# Reading a nanobody interface with ribosome-binding factor A

The starting nanobody rests its CDR2 and CDR3 loops on the strands and neighbouring loops of ribosome-binding factor A from Acidobacteriota, possibly one domain of that protein. All structures and binding effects here are estimated by computer, not measured.

Target: MEQRALKHHRERLGEAIREEIGAILEGELGDPRIGLVTVSEVMIASNGKSAIVLVAVAGEEQEAVDTLEGLAAATGYIRHEVAARLGLRVAPELLFRLDQTERYGGRVEELLKRVNKRKKSSR

Starting nanobody: QVQLVESGGGLVQAGGSLRLSCAASRRTISDYIIAWFRQAPGKEREFVAKIYVDFDSTTYGDSVKGRFTISRDKGKNTVYLQMDSLKPEDTAVYYCAALDLRNPYLSLNNPDYWGQGTQVTVSS

A model of the two together, with the target as the first chain:
């Protein structure tokens, strides 16, 4: 059973982690795959061992793919820096996710329809 | 590979309530976003509500916000959709779907798994 106090603690920790990752992403990574990215939310799993880091990536779908690959490659560095900056003995494992669940049937779907139509008409 | 079974649909008078259940098996729902969709005859499928199960984070479609509540019982491995103040336009087949949090690309346009649906009919 999840206690209200434990959920509140995880939410505060998630916000602290969001702020630190935001700072790191603003200029502390040199991977050219990482485009313009914003951390929208960090959610800590109930067991405290992992965190979902929801990101928004500017640009087209390929920029998002490249950014997620770069962030995955940098996960160890980011986790270590977050732990150090927040004074954590063990930081949660960071799982970067592009969250498009706030958009259903919108512009992304329309773009996919256009791409599929063009593929059918070529060749 | 999670399996989802919806239940709780039926016929109800306008203004009434129903609770739908989405029971999961083979995998814990804690590893998923569980979402409800609905589709009326001749219409496109519509997003209703979602929950990041292990995080208890919920989102609702505009047409149901304030009337519907999504919740979960991790012990029963089940997600619920409480539907209050039902209207005839809520009549549809309701589907639950799962998005696997191990997938780095989380999109409601292509859920990983679907249930078979349950009919909800709201009479005027």
């Amino acid at each position: 059973m999840e206690q209200r106090a434990l959920k509140h603690h995880r939410e505060r920790l998630g916000e602290a982690i969001r702020e630190e990752i935001g700072a790191i992403l603003e200029g502390e990574l040199g991977d050219p795959r990482i485009g313009l990215v914003t951390v929208s939310e960090v959610m800590i799993a109930s067991n405290g061992k992992s965190a979902i880091v929801l990101v928004a990536v500017a640009g087209e779908e390929q920029e998002a793919v490249d950014t997620l690959e770069g962030l995955a490659a940098a996960t160890g560095y980011i986790r270590h820096e977050v732990a150090a900056r927040l004074g954590l003995r063990v930081a949660p494992e960071l799982l970067f996710r592009l969250d498009q669940t706030e958009r259903y049937g919108g512009r992304v779907e329309e773009l996919l329809k256009r791409v599929n139509k063009r593929k059918k008409s070529s060749r | 590979q999670v399996q989802l079974v919806e239940s709780g649909g039926g016929l109800v008078q306008a203004g009434g309530s129903l609770r739908l259940s989405c029971a999961a098996s083979r995998r814990t729902i804690s590893d998923y976003i569980i979402a409800w969709f609905r589709q009326a005859p001749g219409k496109e499928r519509e997003f209703v509500a979602k929950i990041y199960v292990d995080f208890d984070s919920t989102t609702y479609g505009d047409s149901v916000k304030g009337r519907f509540t999504i919740s979960r019982d991790k012990g029963k491995n089940t997600v619920y959709l409480q539907m209050d103040s039902l209207k005839p336009e809520d009549t549809a087949v309701y589907y639950c779907a799962a998005l696997d949090l191990r997938n780095p690309y989380l999109s409601l346009n292509n859920p990983d798994y679907w249930g078979q649906g349950t009919q909800v009919t709201v009479s005027s």

Numbering is sequential along each chain, not by an antibody scheme. In CDR2, Y52 and F55 cover target M43, while K50 and D56 form salt bridges to target E102 and K7. CDR3 makes backbone hydrogen bonds along target R97, L98 and Q100, and framework F37 and F47 lie against target Y104.

All edits are in the nanobody. Each candidate is built from and compared with the reference, the best design so far.

## CDR2 and the target's strands

Problem: What follows from Y to W at position 52 (CDR2) and R to A at position 102 (CDR3)?

Solution: The candidate comes out far ahead in the prediction, and both edits are kept. W52 gives up tyrosine's hydrogen bonds to target D99 and T101 but reaches target L54 as well as M43, suggesting that nonpolar contact suits this spot. Position 102 only grazes target R97 either way, though alanine may relieve charge repulsion.

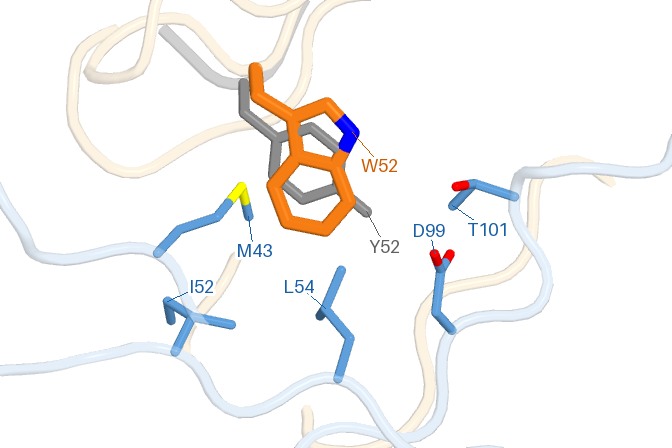
Y to W at position 52 near target M43, L54, D99 and T101, with the old side chain gray, the new orange and target residues blue. Each close-up shows one of several predicted models, with close polar atoms joined by dashes; the description keeps to bonds found in a majority of the models.

Problem: What about D to Q at position 56 (CDR2) with S to K at position 107 (CDR3)?

Solution: Predicted binding is greatly impaired, with no reliable placement on the target. D56 loses its negative charge near target K7, but both old residues made only faint contacts, which explain little.

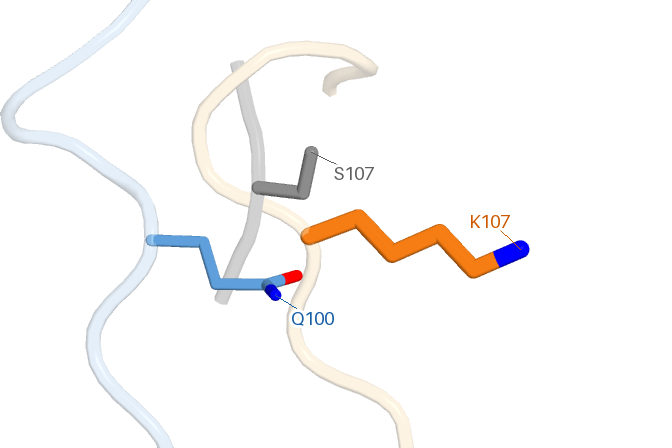
S to K at position 107 near target Q100, overlaid on the reference pose.

## CDR3 and its CDR2 neighbours

Problem: How do P to T at position 104 and L to G at position 106 fare?

Solution: They fall far behind in the prediction, leaving the pose uncertain. Both old residues bonded to target L98 through the backbone, and L106 also leaned on target R97. Glycine removes that packing and may loosen the loop.

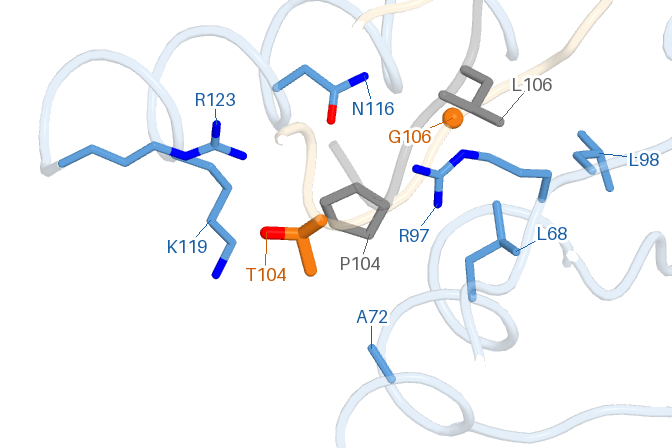
P to T at position 104 and L to G at position 106, near target L68, R97 and L98.

Problem: What results from D to N at position 54, F to E at position 55 and A to E at position 102?

Solution: Modelled binding drops sharply, and no dependable pose emerges. D54 hydrogen-bonded to target S46, and F55 covered target M43, I44, A45 and I52. Placing a charge on that nonpolar patch is probably costly.

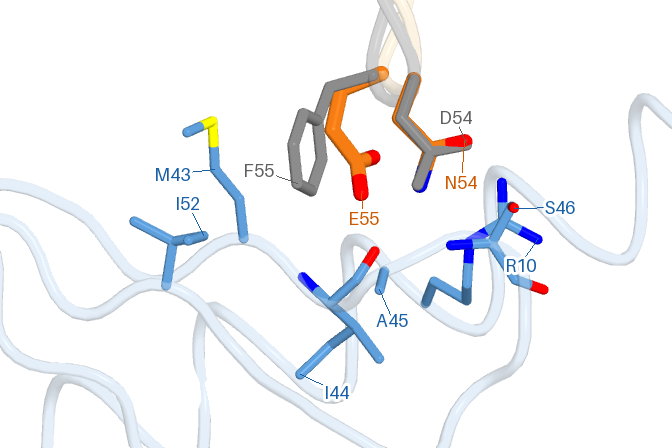
D to N at position 54 and F to E at position 55 near target M43, S46 and I52, overlaid on the reference pose.

Problem: How does D to F at position 56 combine with L to D at position 106?

Solution: The pair is predicted to impair binding severely and cannot be placed with confidence. Aspartate might seem to complement target R97, but it lacks leucine's nonpolar packing surface. The charge near target K7 also disappears.

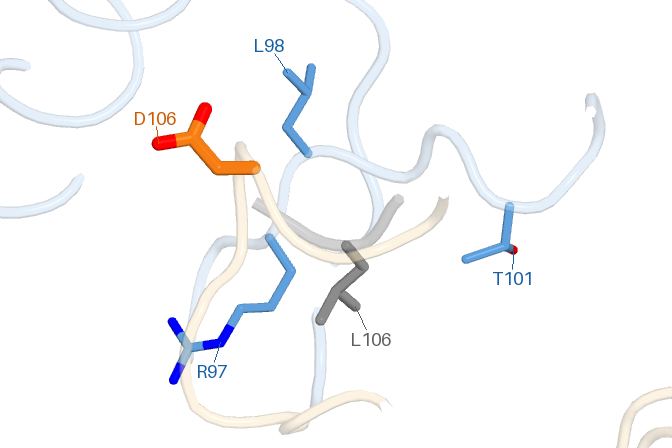
L to D at position 106 near target R97, L98 and T101, overlaid on the reference pose.

Problem: Within CDR3, what do L to P at position 99 and L to Y at position 106 do?

Solution: This candidate trails far behind in the prediction, its pose unresolved. L99 only brushed target T101, but proline restricts the backbone, and tyrosine may crowd the space beside target R97.

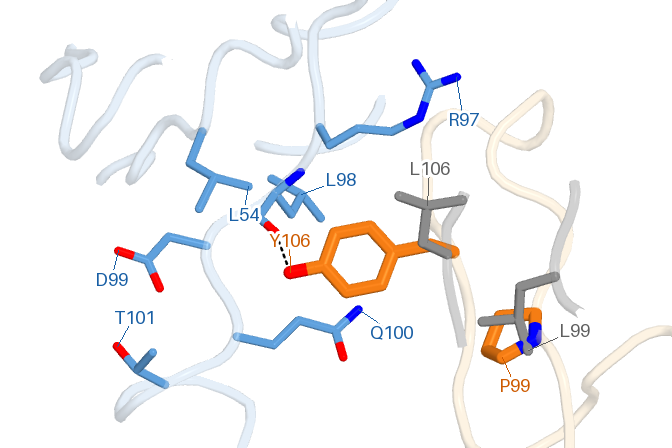
L to P at position 99 and L to Y at position 106, near target R97, L98 and T101.

## Around the target's M43 and I52

Problem: What comes of W to N at position 52 and D to N at position 56?

Solution: Computed binding is much weaker, with no trustworthy pose. Small, polar asparagine is unlikely to cover target M43 and L54 as tryptophan did, and position 56 loses its charge.

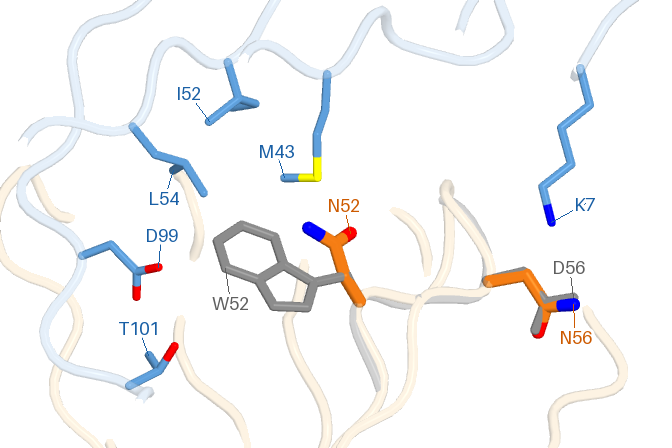
W to N at position 52 and D to N at position 56 near target K7, M43 and L54, overlaid on the reference pose.

Problem: Where do D to L at position 54, F to W at position 55 and Y to V at position 105 (CDR3) lead?

Solution: They come out far behind in the prediction. L54 cannot keep the hydrogen bonds to target S46, and V105 retains target L98 but loses V65 and L68. W55 trades contact with target A45 for a hydrogen bond to the target's I44 backbone, which evidently does not compensate.

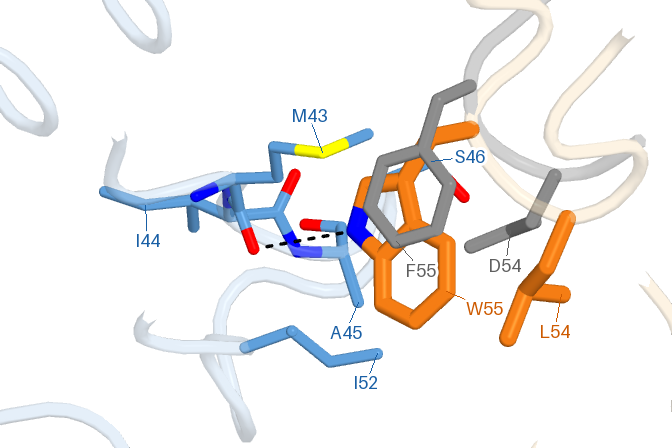
D to L at position 54 and F to W at position 55, near target I44, A45 and S46.

Problem: What is the effect of F to Y at position 55 with N to L at position 103 (CDR3)?

Solution: Predicted binding suffers greatly, and the placement becomes doubtful. The added hydroxyl may fit poorly around target M43 and I52. N103 had little contact with target R97 but might help shape its loop.

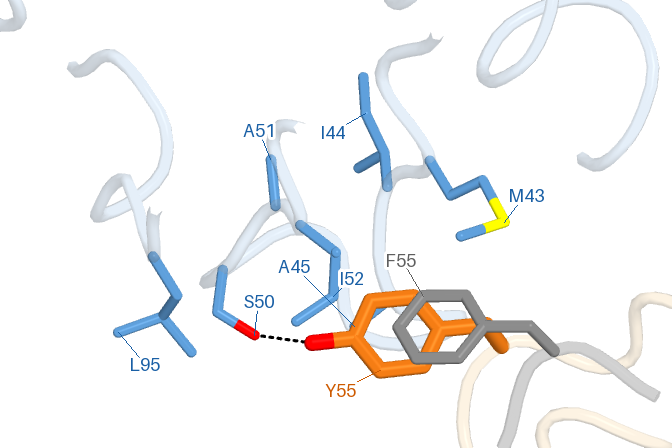
F to Y at position 55 near target M43, I44, A45 and I52.

Problem: In CDR3, how do L to Y at position 101 and S to L at position 107 perform?

Solution: The candidate lands far behind in the prediction. Y101 keeps a backbone bond to target R97 and adds packing on target I52, while L107 hardly engages. However, the nanobody shifts, pulling F37 and F47 off target Y104, which may outweigh the gain.

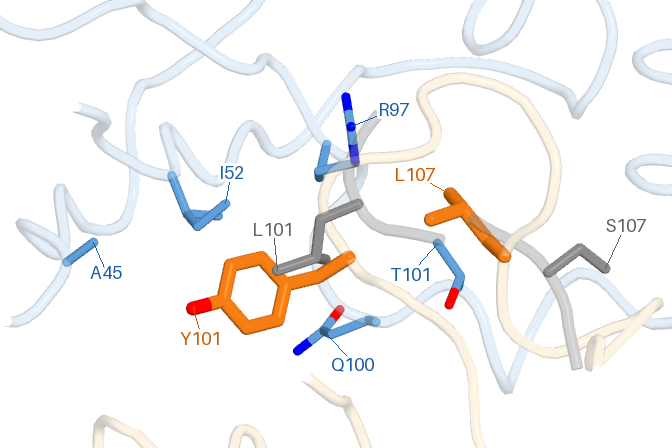
L to Y at position 101 and S to L at position 107, near target I52, R97 and T101.

## The end of CDR3 and the target's helices

Problem: What happens with W to F at position 52 and N to D at position 109 (CDR3)?

Solution: These edits are predicted to improve binding, and both enter the reference. F52 covers target M43 and L54 with a smaller ring. D109 loses packing on target Y104 and a hydrogen bond to target G105, and only skims target R103 and Y104. Charge attraction to that arginine is possible, but the contacts do not explain the gain.

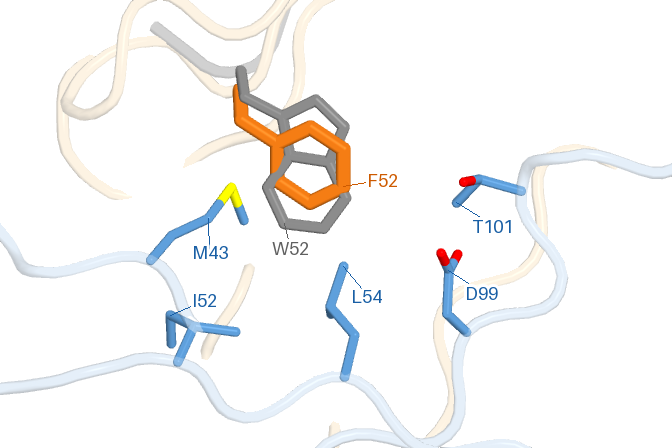
W to F at position 52 near target M43 and L54.

Problem: What about L to D at position 108 and D to E at position 109?

Solution: They are predicted to impair binding greatly. L108 rested on target T101, whereas neither new acid holds a lasting contact. The pose moves, and L106 loses backbone bonds to target L98 and Q100.

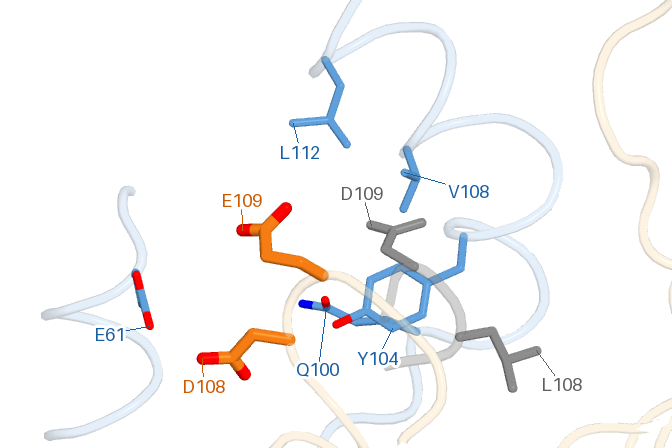
L to D at position 108 and D to E at position 109 near target Q100 and Y104, with the old binder overlaid on the new pose.

Problem: How do F to N at position 52 and Y to L at position 105 compare with the reference?

Solution: They finish far behind in the prediction, without a convincing pose. Position 52 loses its ring over target M43 and L54, and leucine may not span target V65, L68 and L98 as Y105 did.

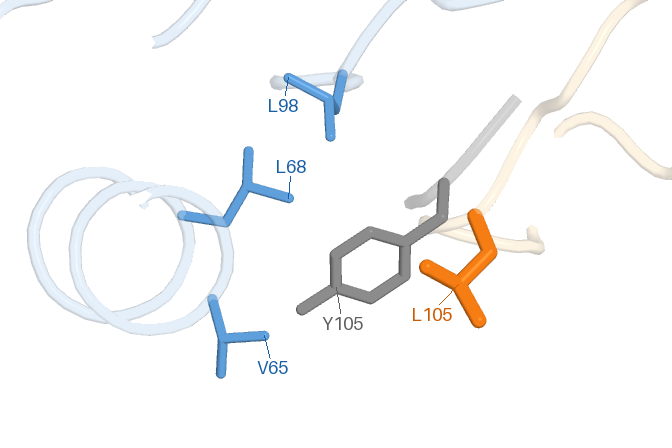
Y to L at position 105 near target V65, L68 and L98, overlaid on the reference pose.

Problem: What follows from I to L at position 33 (CDR1), P to L at position 104 and Y to R at position 105?

Solution: The candidate comes out ahead in the prediction, and all three edits carry forward. R105 exchanges target V65 and L68 for a salt bridge to the target's helical E61, while packing on target L98 and Q100. L104 preserves its backbone bond, L33 stays marginal, and D56 engages target K7 more closely. The new charge pair plausibly helps, though it is not tested alone.

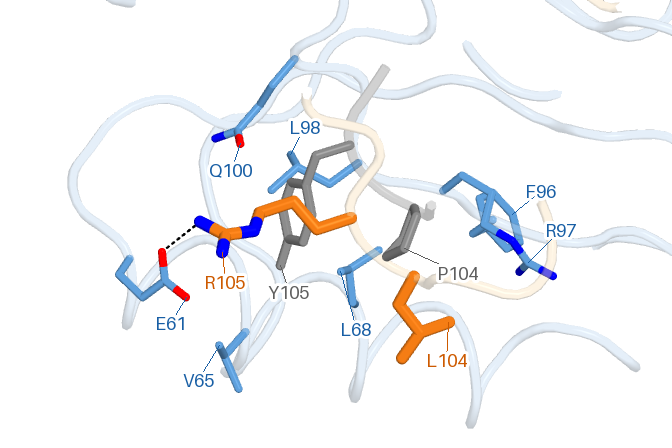
P to L at position 104 and Y to R at position 105, near target E61, L68, L98 and Q100.

## The rim of the interface

Problem: What do L to H at position 33 and S to E at position 57 (CDR2) bring?

Solution: Modelled binding falls steeply, with no credible placement. Both old residues made only light contact, but S57 lay near target E41, which could repel a glutamate.

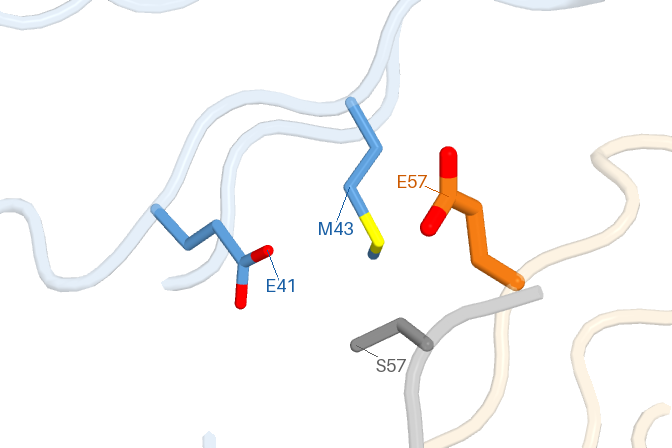
S to E at position 57 near target E41 and M43, overlaid for neither side chain to be hidden.

Problem: How do D to R at position 54, L to F at position 104 and D to N at position 109 fare?

Solution: They come out behind in the prediction, despite added contacts. F104 reaches target L68, and N109 regains target Y104 and G105. R54 touches target A45 but bonds to target S46 only backbone to backbone. Losing both aspartates may be the cost.

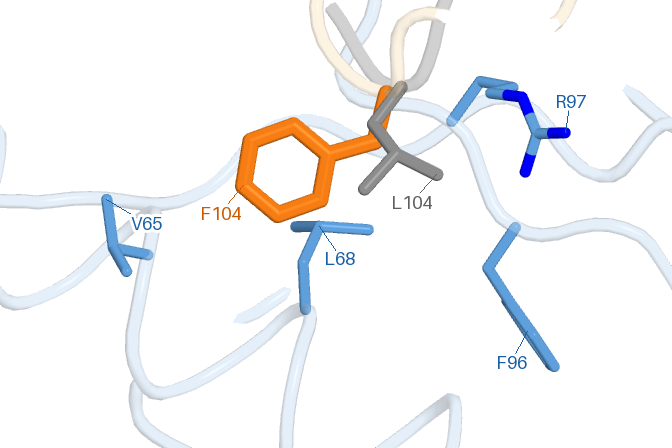
L to F at position 104 near target V65, L68 and F96.

Problem: What results from F to W at position 55, D to M at position 56 and S to I at position 107?

Solution: Expected binding is far poorer, and the pose is unreliable. Methionine cannot keep the salt bridge to target K7, and tryptophan may fit the target's M43 patch less well. S107 merely grazed target Q100.

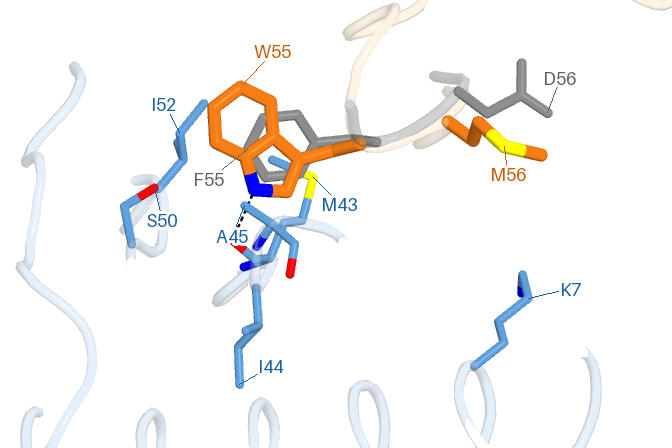
F to W at position 55 and D to M at position 56, near target K7, M43 and I52.

Problem: What about D to T at position 54, L to Y at position 101 and L to I at position 106?

Solution: The prediction puts this candidate far behind. T54 loses hold of target S46, while Y101 repeats leucine's contacts. I106 still packs on target R97 but drops the backbone bond to target T101, perhaps because it branches closer to the backbone.

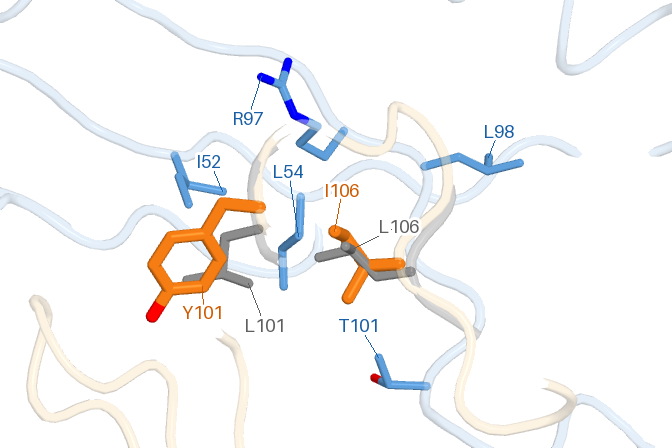
L to Y at position 101 and L to I at position 106, near target I52, R97 and T101.

## The whole interface

The best design carries L33, F52, A102, L104, R105 and D109. It comes out far ahead of the start in the prediction, with a confidently modelled interface.

Final nanobody: QVQLVESGGGLVQAGGSLRLSCAASRRTISDYLIAWFRQAPGKEREFVAKIFVDFDSTTYGDSVKGRFTISRDKGKNTVYLQMDSLKPEDTAVYYCAALDLANLRLSLDNPDYWGQGTQVTVSS

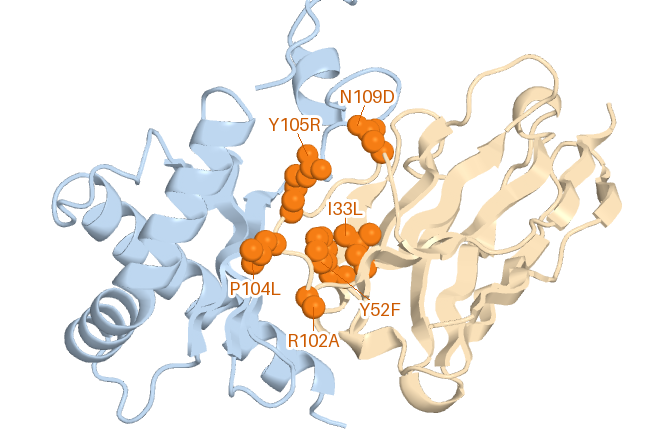
The final complex, with the target pale blue, the nanobody pale orange and changed side chains as orange spheres.

Because edits always come in groups, individual preferences remain inferences. In CDR2, the predictions favor nonpolar rings at positions 52 and 55, over the target's M43 patch, with phenylalanine at both. They favor D54 for hydrogen bonding to target S46, and D56 and K50 opposite target K7 and E102.

In CDR3, they favor backbone bonding along target R97 to T101, leucines at positions 101, 104, 106 and 108, and R105 reaching target E61. Framework F37 and F47 stay against target Y104.

The predictions disfavor asparagine at position 52, replacing D54, F55, D56 or L106, and acids at positions 57 and 108. Extra contacts are not enough when the pose shifts or existing polar bonds are lost.